# Reading an antibody interface with a RelE/ParE family toxin

A lone tryptophan marks this binding site, sitting on a strand beside helices that mix hydrophobic and charged side chains. The target is a RelE/ParE family toxin from a type II toxin-antitoxin system of Flavobacteriaceae, and the binder is an antibody Fv.

Target sequence: MSNDRYSIFWTSIAKQSYVNELDFIKYKWNLKEVEKFMHMVEHQLSLLSNNVLQGRLSVKTGIYKLMISKQTSLFYVYRKDKKQIDLLLFWNNSKNPKALKNLLSKFKS

Starting design: VH: QVQLVQSGAEVKKPGASVKVSCKAFGYTFTDYQIHWVRQAPGQGLEWVGWINPKSGNTNYAQKFQGRVTMTRDTSISTAYMELSRLRSDDTAVYYCARSLGLNDIMNIWGQGTMVTVSS VL: DIQMTQSPSSVSASVGDRVTIACRASESSNSFLNWYQQRPGKAPQLLIYAYRILQSGVPSRFSGSGSGTDFTLTINSLQPEDFATYYCQQSYGGSVTFGGGTKLEIK

A model of the two together, with the target as the first chain:
């Protein structure tokens, strides 16, 4: 997979959960920290797209997990036949792990 | 205090060129993209293009390809937009705006530069 | 390129009214929708980003909602300073598109 580049696709849930994380950062901190988080995400997605970075794979689900920050994890999958990465969910790590498991089961096919 | 300060109004004849400047204050100039957006009298906002001040990379709206050049001088934290072969329908206020990351969120705008093109 | 359609193009309203402005994209985008306010004779100002997050200093009477291709800006209990033109904006493939604007006038 040398020199391949993947496109990034944002699912509806990924968009919604990303904004939920922006809301959380705004209320806990300030808009300056929101800007930093957005920049960090952009950088990490660029590294994913260029195959420089890869999250941890759950063999059972086929879903990858990438720690964006101490507070936020990104869940995603590869669509290798499309050369595409589907972003599934931005997760606040302080939330109930059982709720996470239930949410991720919705993406299994 | 974060702000963008633009050069003054310009009056040009058809066929001429204009170069508008946009000086950044109060933040690290190379960390954010600069967009150029114009507004003809009584009309809506029209995107012209962006420049990444760190790399110098640009992206222009197709309508302006071949007529617009965006540059910057990082030593003085200044972006420039030059529009050539001016027509009367290029008469507009030209804004620069700083954007945040992924979504091109234009959170700081310059005051605007009126460019009038008349014969 | 992607088209952004705002409706209505103008609206007359009174102080204290509730106003809703719609923005529709011709197709879904990987970016998020932003809203700008432009008072007469002034530069645009960011009002709402990521379709619902209020910029610093924006009163809580403003709210954004929507998903997919359909988005709305709502102003509860209009104030005199809210009479302005409102623009939505998204990005597609590195290019930026604004809606045509909605002019909000005093009745």
């Amino acid at each position: 997979m040398s020199n391949d580049r993947y496109s990034i696709f944002w699912t509806s849930i990924a968009k919604q959960s990303y904004v939920n994380e922006l809301d959380f950062i705004k209320y806990k901190w300030n808009l300056k920290e929101v800007e930093k988080f957005m920049h960090m995400v952009e950088h990490q997605l660029s590294l994913l797209s260029n195959n420089v970075l890869q999250g941890r794979l759950s063999v059972k689900t086929g879903i990858y997990k990438l720690m964006i920050s101490k507070q936020t994890s990104l869940f995603y999958v590869y669509r290798k036949d499309k050369k595409q990465i589907d972003l599934l969910l931005f997760w606040n790590n302080s939330k109930n792990p059982k709720a996470l498991k239930n949410l991720l089961s919705k993406f299994k096919s | 205090q974060v702000q963008l300060v633009q050069s003054g109004a310009e009056v040009k004849k058809p066929g001429a060129s204009v170069k508008v400047s946009c000086k950044a204050f109060g933040y690290t100039f190379t960390d954010y993209q600069i967009h150029w957006v114009r507004q003809a009298p009584g009309q809506g906002l029209e995107w012209v293009g962006w420049i990444n001040p760190k790399s110098g990379n640009t992206n222009y709206a197709q309508k302006f390809q071949g007529r617009v050049t965006m540059t910057r001088d990082t030593s003085i934290s200044t972006a420039y937009m030059e529009l050539s072969r001016l027509r009367s329908d290029d008469t507009a206020v030209y804004y620069c705006a700083r954007s945040l990351g992924l979504n091109d969120i234009m959170n700081i705008w310059g005051q605007g530069t009126m460019v009038t093109v008349s014969s | 390129d992607i088209q952004m359609t705002q409706s209505p193009s103008s609206v007359s309203a009174s102080v204290g009214d509730r106003v809703t402005i719609a923005c529709r994209a011709s197709e879904s985008s990987n970016s998020f929708l932003n809203w700008y306010q432009q008072r007469p004779g002034k530069a645009p100002q960011l009002l709402i980003y990521a379709y619902r997050i209020l910029q610093s200093g924006v009163p809580s009477r403003f709210s954004g909602s929507g998903s997919g291709t359909d988005f709305t800006l709502t102003i509860n209990s209009l104030q005199p300073e809210d009479f302005a033109t409102y623009y939505c904006q998204q990005s597609y493939g590195g290019s930026v598109t604004f809606g045509g604007g909605t002019k909000l006038e005093i009745k």

All structures and binding effects here are computed estimates, untested by experiment. Binder residues are called heavy or light, and numbering runs sequentially along each chain instead of following an antibody scheme. Each trial makes replacements in the current lead, initially the starting design, and is compared with it.

## The light chain's face and the tip of CDR-H3

Can I order light N30W + light I53Q without worrying about losing binding?

Prediction: No, binding likely drops. Light N30, in CDR-L1, hydrogen-bonds to the backbone of target I8 and W10 and rests against W10. Light I53, in CDR-L2, covers target V19 and L22. The variant cannot be placed reliably on the target. Either lost hydrogen bonds or poorer hydrophobic packing could be responsible.

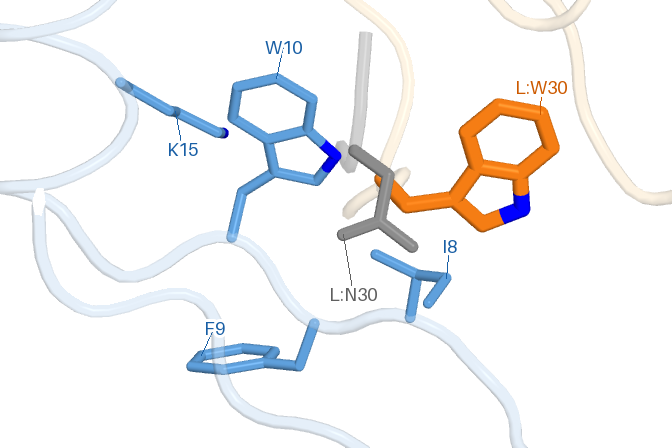
Light N30W near target I8, F9, W10 and K15, with the old side chain gray, the new one orange and target residues blue. These views use one predicted model apiece and draw its polar contacts as dashes; the text follows the consensus of the predictions, so the two can differ.

Is light Y49V + light R52V tolerated without loss of affinity?

Prediction: No, affinity is expected to fall. Light Y49, a framework residue, lies against target L31 and V34. Light R52, in CDR-L2, touches target V19, hydrogen-bonds to N20 and forms a salt bridge with D23. Valine offers neither the reach nor the charge, but without a trustworthy model of this complex, the cause stays open.

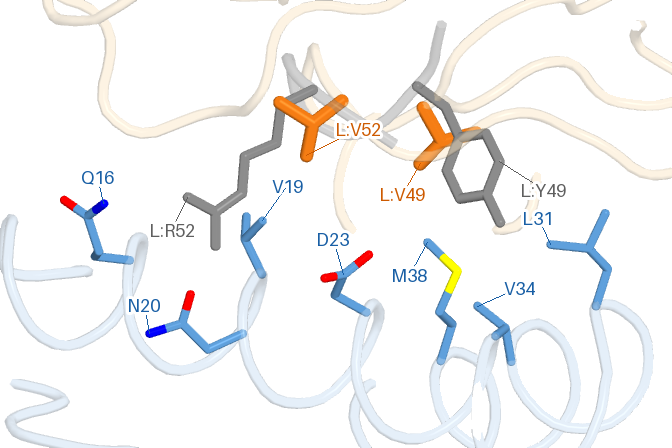
Light Y49V + light R52V with target V19, N20, D23, L31 and V34.

How is binding affected by heavy G101P + light Y92N?

Prediction: Very positively, and this variant becomes the current lead. Heavy 101, in CDR-H3, only grazes target E42 before and after, while light 92, in CDR-L3, makes no lasting contact in either form. These contacts do not explain the gain. Proline may hold the loop in a useful shape, though neither replacement can be credited alone.

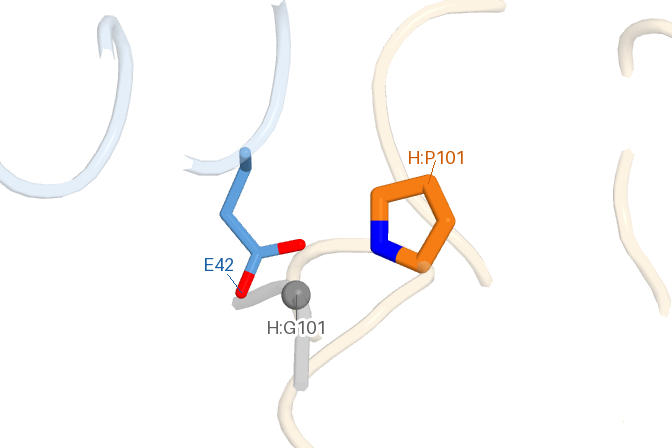
Heavy G101P beside target E42, with the old binder laid onto the new pose.

What happens to binding when the binder carries heavy N103D + light Y49F?

Prediction: It probably deteriorates sharply. Heavy N103 brushes target M38 and E42, and light Y49 now sits against target V34 and M38. The variant has no dependable bound structure. Aspartate might repel target E42, or the tyrosine hydroxyl might matter, and this pair cannot separate the two.

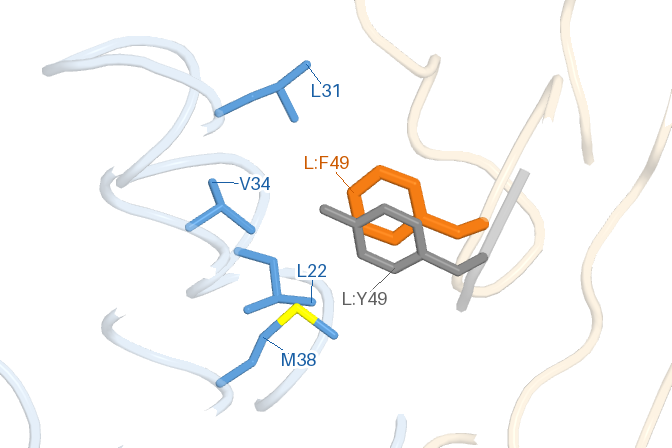
Light Y49F among target L22, L31, V34 and M38.

## The target's strand and hydrophobic helix faces

Does light N30D make this a better binder?

Prediction: No, a worse one. Light N30 hydrogen-bonds to the backbone of target I8 and W10 and packs against F9 and W10. Aspartate keeps only faint contact with target W10 and K15. It is nearly the same shape as asparagine but cannot donate a side-chain hydrogen bond, which suggests that the strand favors the amide.

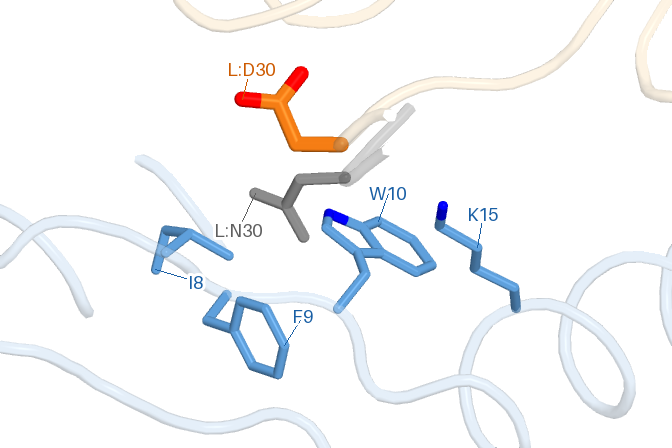
Light N30D beside target I8, F9, W10 and K15.

Would the heavy L100T variant bind more weakly than the current lead, or more strongly?

Prediction: More weakly, most likely. Heavy L100, in CDR-H3, leans on target M38 and H39, whereas threonine just skims M38 and E42. The shorter, more polar side chain probably covers the helix less well. New contacts between heavy Y32 and target H39 apparently do not compensate.

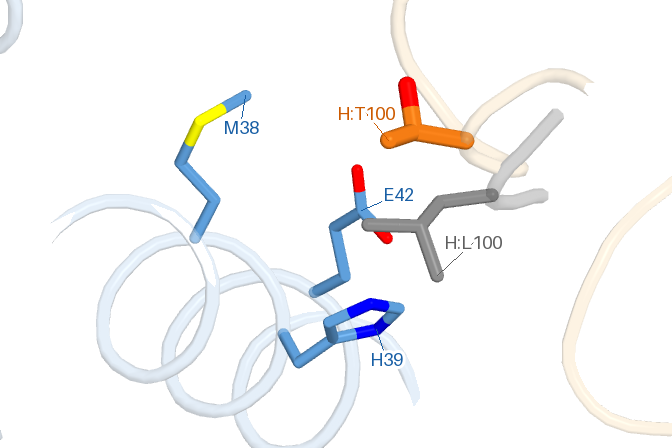
Heavy L100T with target M38, H39 and E42.

Can I order light F32R + light L54R without risking binding?

Prediction: No, binding likely drops steeply. Light F32, in CDR-L1, nestles among target W10, K15, Y18 and V19, while light L54, in CDR-L2, hardly reaches target K26 and L31. No reliable arrangement emerges for the variant. Losing the ring and placing positive charges near target lysines are both plausible causes.

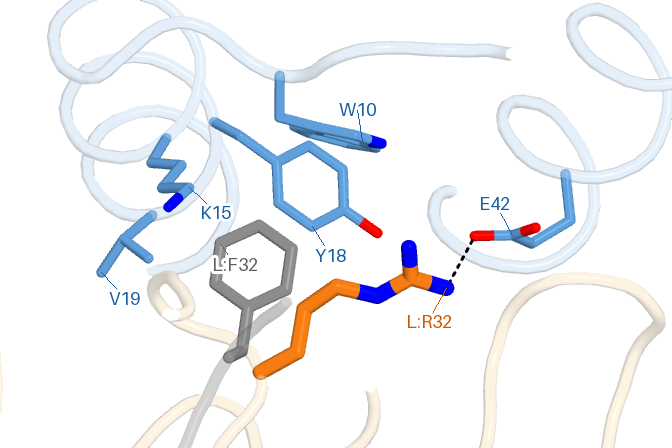
Light F32R with target W10, K15, Y18, V19 and E42.

## The heavy loops around target E42

Is heavy D104H tolerated without loss of affinity?

Prediction: Yes, and modelled affinity even improves, making this the current lead. Neither side chain at this CDR-H3 position holds a consistent target contact here, so direct contacts offer no explanation. Removing a negative charge from a loop that faces target E35 and E42 may help.

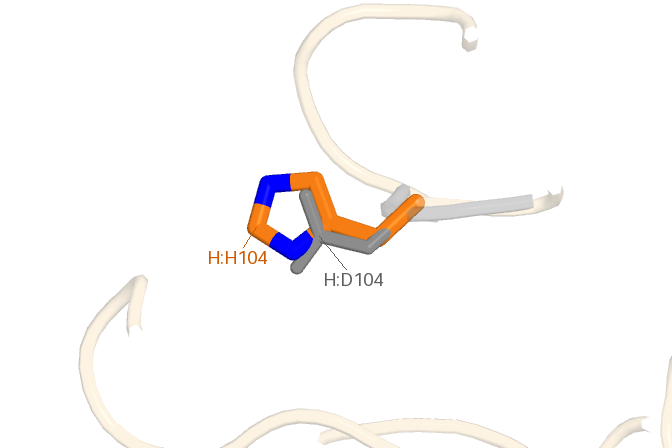
Heavy D104H, with no target residue close enough to be drawn.

How is binding affected by heavy L102F?

Prediction: Negatively. Heavy L102 packs against target E42 and hydrogen-bonds to it through its backbone. Phenylalanine keeps both interactions and also reaches target I8, L45 and S46, while heavy Y32 gains contacts with target H39. However, light N30 loses its hydrogen bond to the backbone of target W10. The larger ring may nudge the interface out of alignment, outweighing the added contact.

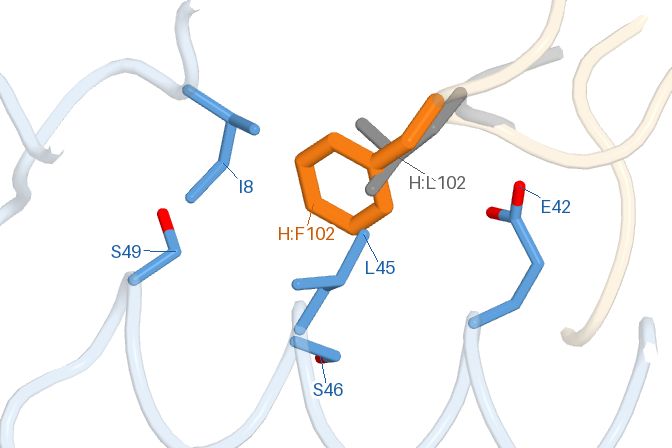
Heavy L102F among target I8, E42, L45 and S46.

What happens to binding with heavy Y32R + heavy L100D?

Prediction: It probably deteriorates greatly. Heavy Y32, in CDR-H1, only brushes target H39, whereas arginine hydrogen-bonds to it and forms a salt bridge with E42. But aspartate at heavy 100 gives up leucine's packing against target M38, H39 and E42. Despite some new contacts elsewhere, the backbones of heavy L102 and N103 lose their bonds to target E42, and light N30 loses its bond to target I8. An acid beside an acidic helix is a reasonable suspect, though it is not tested alone.

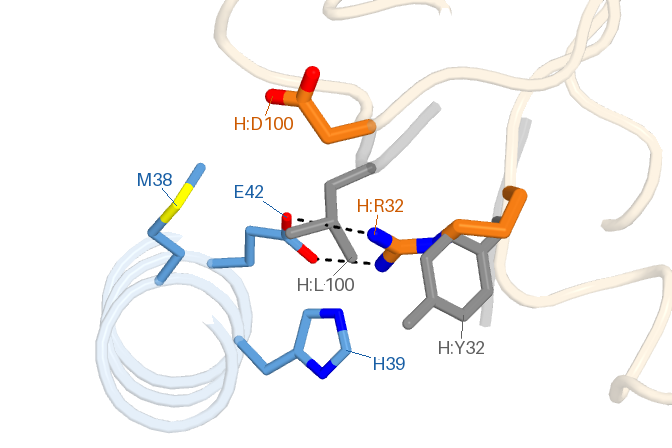
Heavy Y32R + heavy L100D with target M38, H39 and E42.

## Around target E35 and M38

Does light S56R make this a better binder?

Prediction: No, it is about the same, and the serine stays. Light S56, in CDR-L2, scarcely meets target L31. Arginine packs against that leucine and forms a salt bridge with target E35. The cost of ordering a long side chain and stripping water from the charges may cancel the benefit.

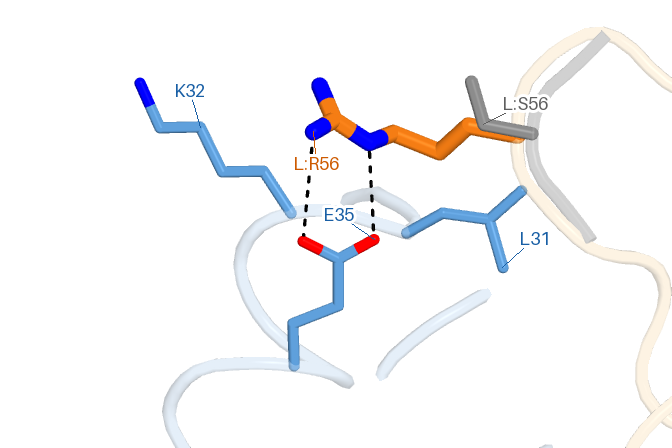
Light S56R near target L31, K32 and E35.

Would heavy I105G bind more weakly than the current lead, or more strongly?

Prediction: More strongly, most likely, and it becomes the current lead. Heavy I105, in CDR-H3, grazes target M38, and glycine has no stable contact. Nearby, heavy Y32 settles against target E35 and H39, heavy L100 trades target H39 and E42 for E35, and heavy N103 loses its backbone bond to target E42. Removing bulk may let the heavy loops seat more comfortably.

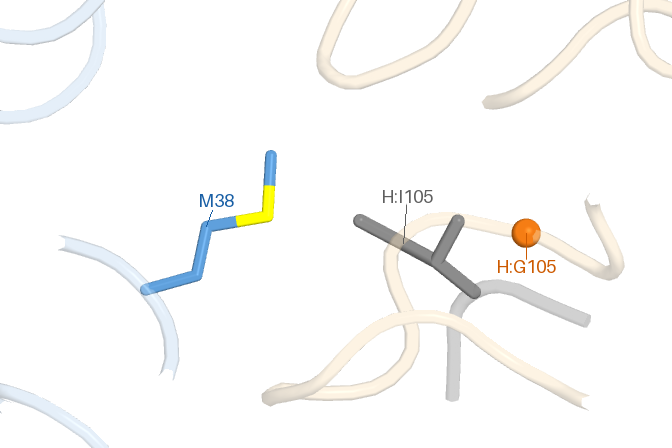
Heavy I105G beside target M38.

## CDR-L1 around target K15

Can I order light S28A without worrying about losing binding?

Prediction: Yes, binding should hold steady, though the replacement is not carried forward. Light S28 makes only glancing contact with target K15, and alanine makes none that persists. The hydroxyl seems to contribute little.

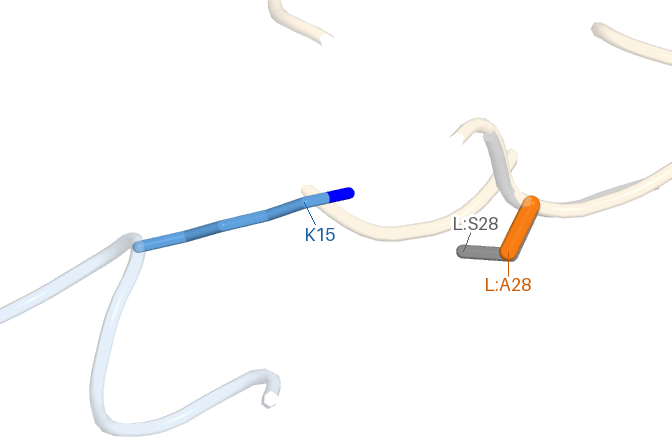
Light S28A beside target K15.

Is light F32T tolerated without loss of affinity?

Prediction: No, a large loss is expected. The ring of light F32 spans target W10, K15, Y18 and V19, while threonine only just reaches V19. Light A50 picks up contact with target V19 and light Y51 bonds to target Q16, without rescuing the variant. Since threonine adds no charge, the loss points to the missing aromatic bulk, which also fits the earlier pair containing light F32R.

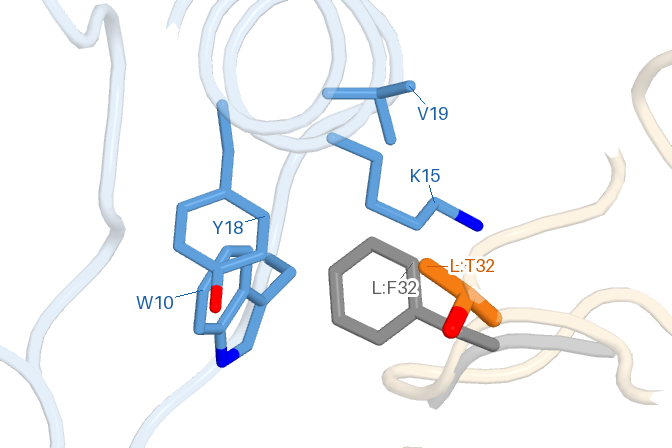
Light F32T among target W10, K15, Y18 and V19.

## CDR-H1, CDR-H3 and CDR-L2 along the helices

How is binding affected by heavy D31Y?

Prediction: It isn't, really, and the current lead stands. Both side chains at this CDR-H1 position merely skim target H39. An aromatic ring probably adds little when it has no surface to settle against.

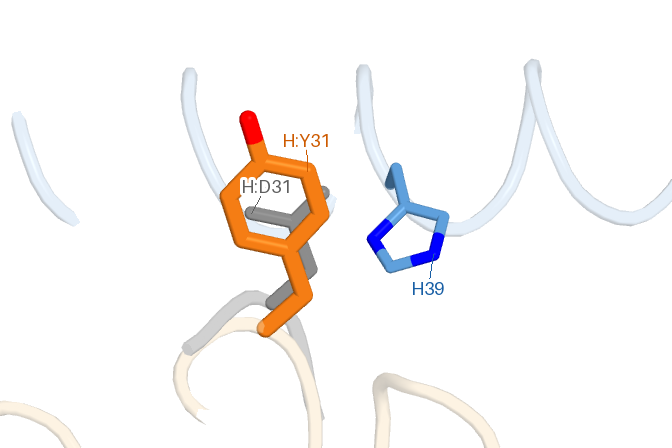
Heavy D31Y beside target H39.

What happens to binding when the binder carries heavy L102K + light I53W?

Prediction: It probably deteriorates severely. Lysine at heavy 102 keeps the backbone bond to target E42 but loses leucine's packing against Y18, V41 and E42. Tryptophan at light 53 retains target L22 and D23 and adds K26, L31 and V34, yet both it and light Y51 lose target V19. Either disruption of hydrophobic packing could account for the drop.

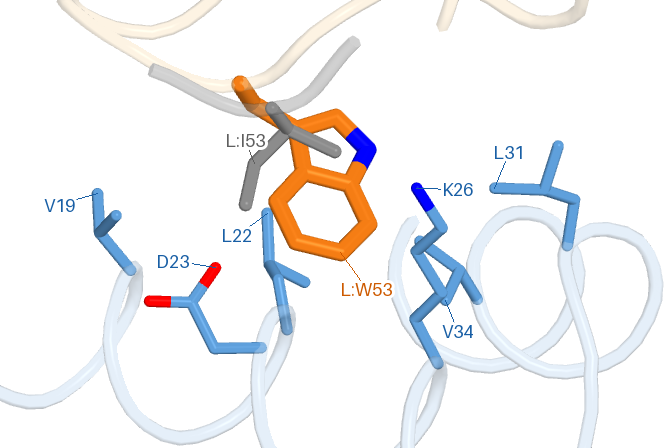
Light I53W with target V19, L22, D23, K26, L31 and V34.

Does light I53E make this a better binder?

Prediction: No, a worse one. Like isoleucine, glutamate lies against target V19 and L22. It adds a salt bridge with target K26 but brings its negative charge close to D23. Light F32 and Y51 also lose their packing against target V19, although light Y51 gains a bond to target K15. Repulsion and looser packing plausibly outweigh the new polar contacts.

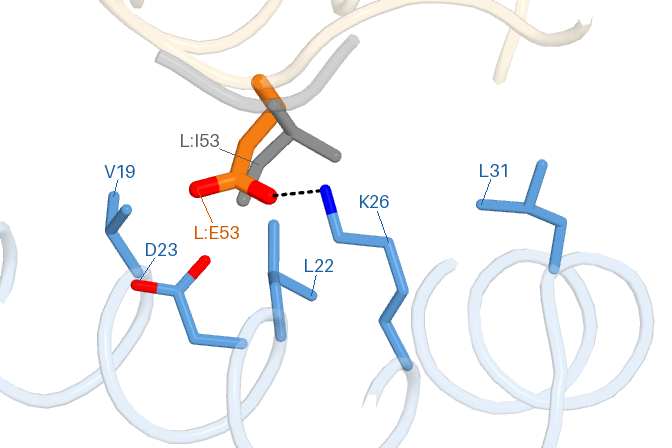
Light I53E with target V19, L22, D23 and K26.

Would heavy Y32S bind more weakly than the current lead, or more strongly?

Prediction: Probably neither, and the tyrosine stays. Heavy Y32 now packs against and hydrogen-bonds to target E35 and H39, while serine has no sustained contact. The contacts do not explain the tie, a reminder that an interaction visible in a model may contribute little.

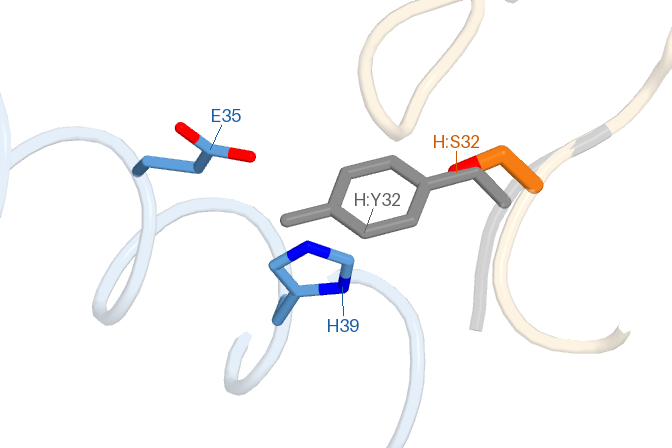
Heavy Y32S with target E35 and H39.

## The whole interface

The overall best design carries heavy G101P + heavy D104H + heavy I105G + light Y92N. It is predicted to bind far better than the start, and its interface is modelled with confidence.

Final design: VH: QVQLVQSGAEVKKPGASVKVSCKAFGYTFTDYQIHWVRQAPGQGLEWVGWINPKSGNTNYAQKFQGRVTMTRDTSISTAYMELSRLRSDDTAVYYCARSLPLNHGMNIWGQGTMVTVSS VL: DIQMTQSPSSVSASVGDRVTIACRASESSNSFLNWYQQRPGKAPQLLIYAYRILQSGVPSRFSGSGSGTDFTLTINSLQPEDFATYYCQQSNGGSVTFGGGTKLEIK

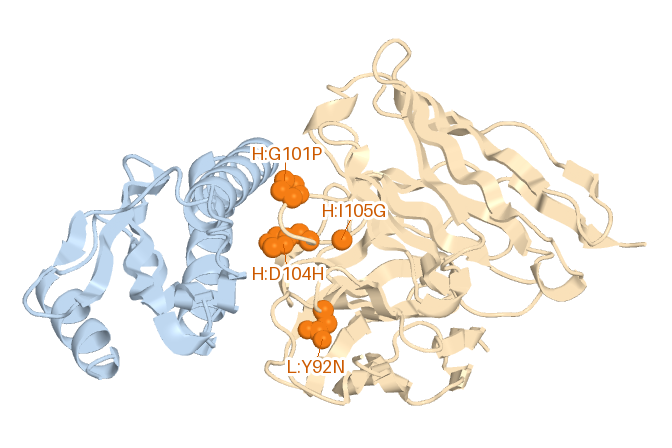
The final complex, with the target pale blue, the binder pale orange and side chains that differ from the start as orange spheres.

On the light chain, the predictions favor an aromatic ring at 32, against target W10, K15, Y18 and V19, and an amide at 30 to bond with the target strand. A compact hydrophobic residue suits light 53, over target V19 and L22. Light R52, paired with target D23, and light Y49, against target M38, are sensible to keep, although neither is tested alone.

On the heavy chain, they favor leucines at 100 and 102, along the target helix bearing E35, M38, V41 and E42, together with histidine at 104 and glycine at 105. In the final model, heavy H104 bonds to target Y18 and packs against Y18 and M38, and heavy R98 forms a salt bridge with target E35. Heavy P101 rests on target M38, H39 and E42, though its benefit cannot be separated from that of light Y92N.

Light 28 and 56 and heavy 31 and 32 tolerate the single replacements tried, with no predicted gain. The predictions argue against shrinking light F32 or heavy L100, placing acids beside target D23 or E42, and enlarging heavy L102 merely to collect more contacts.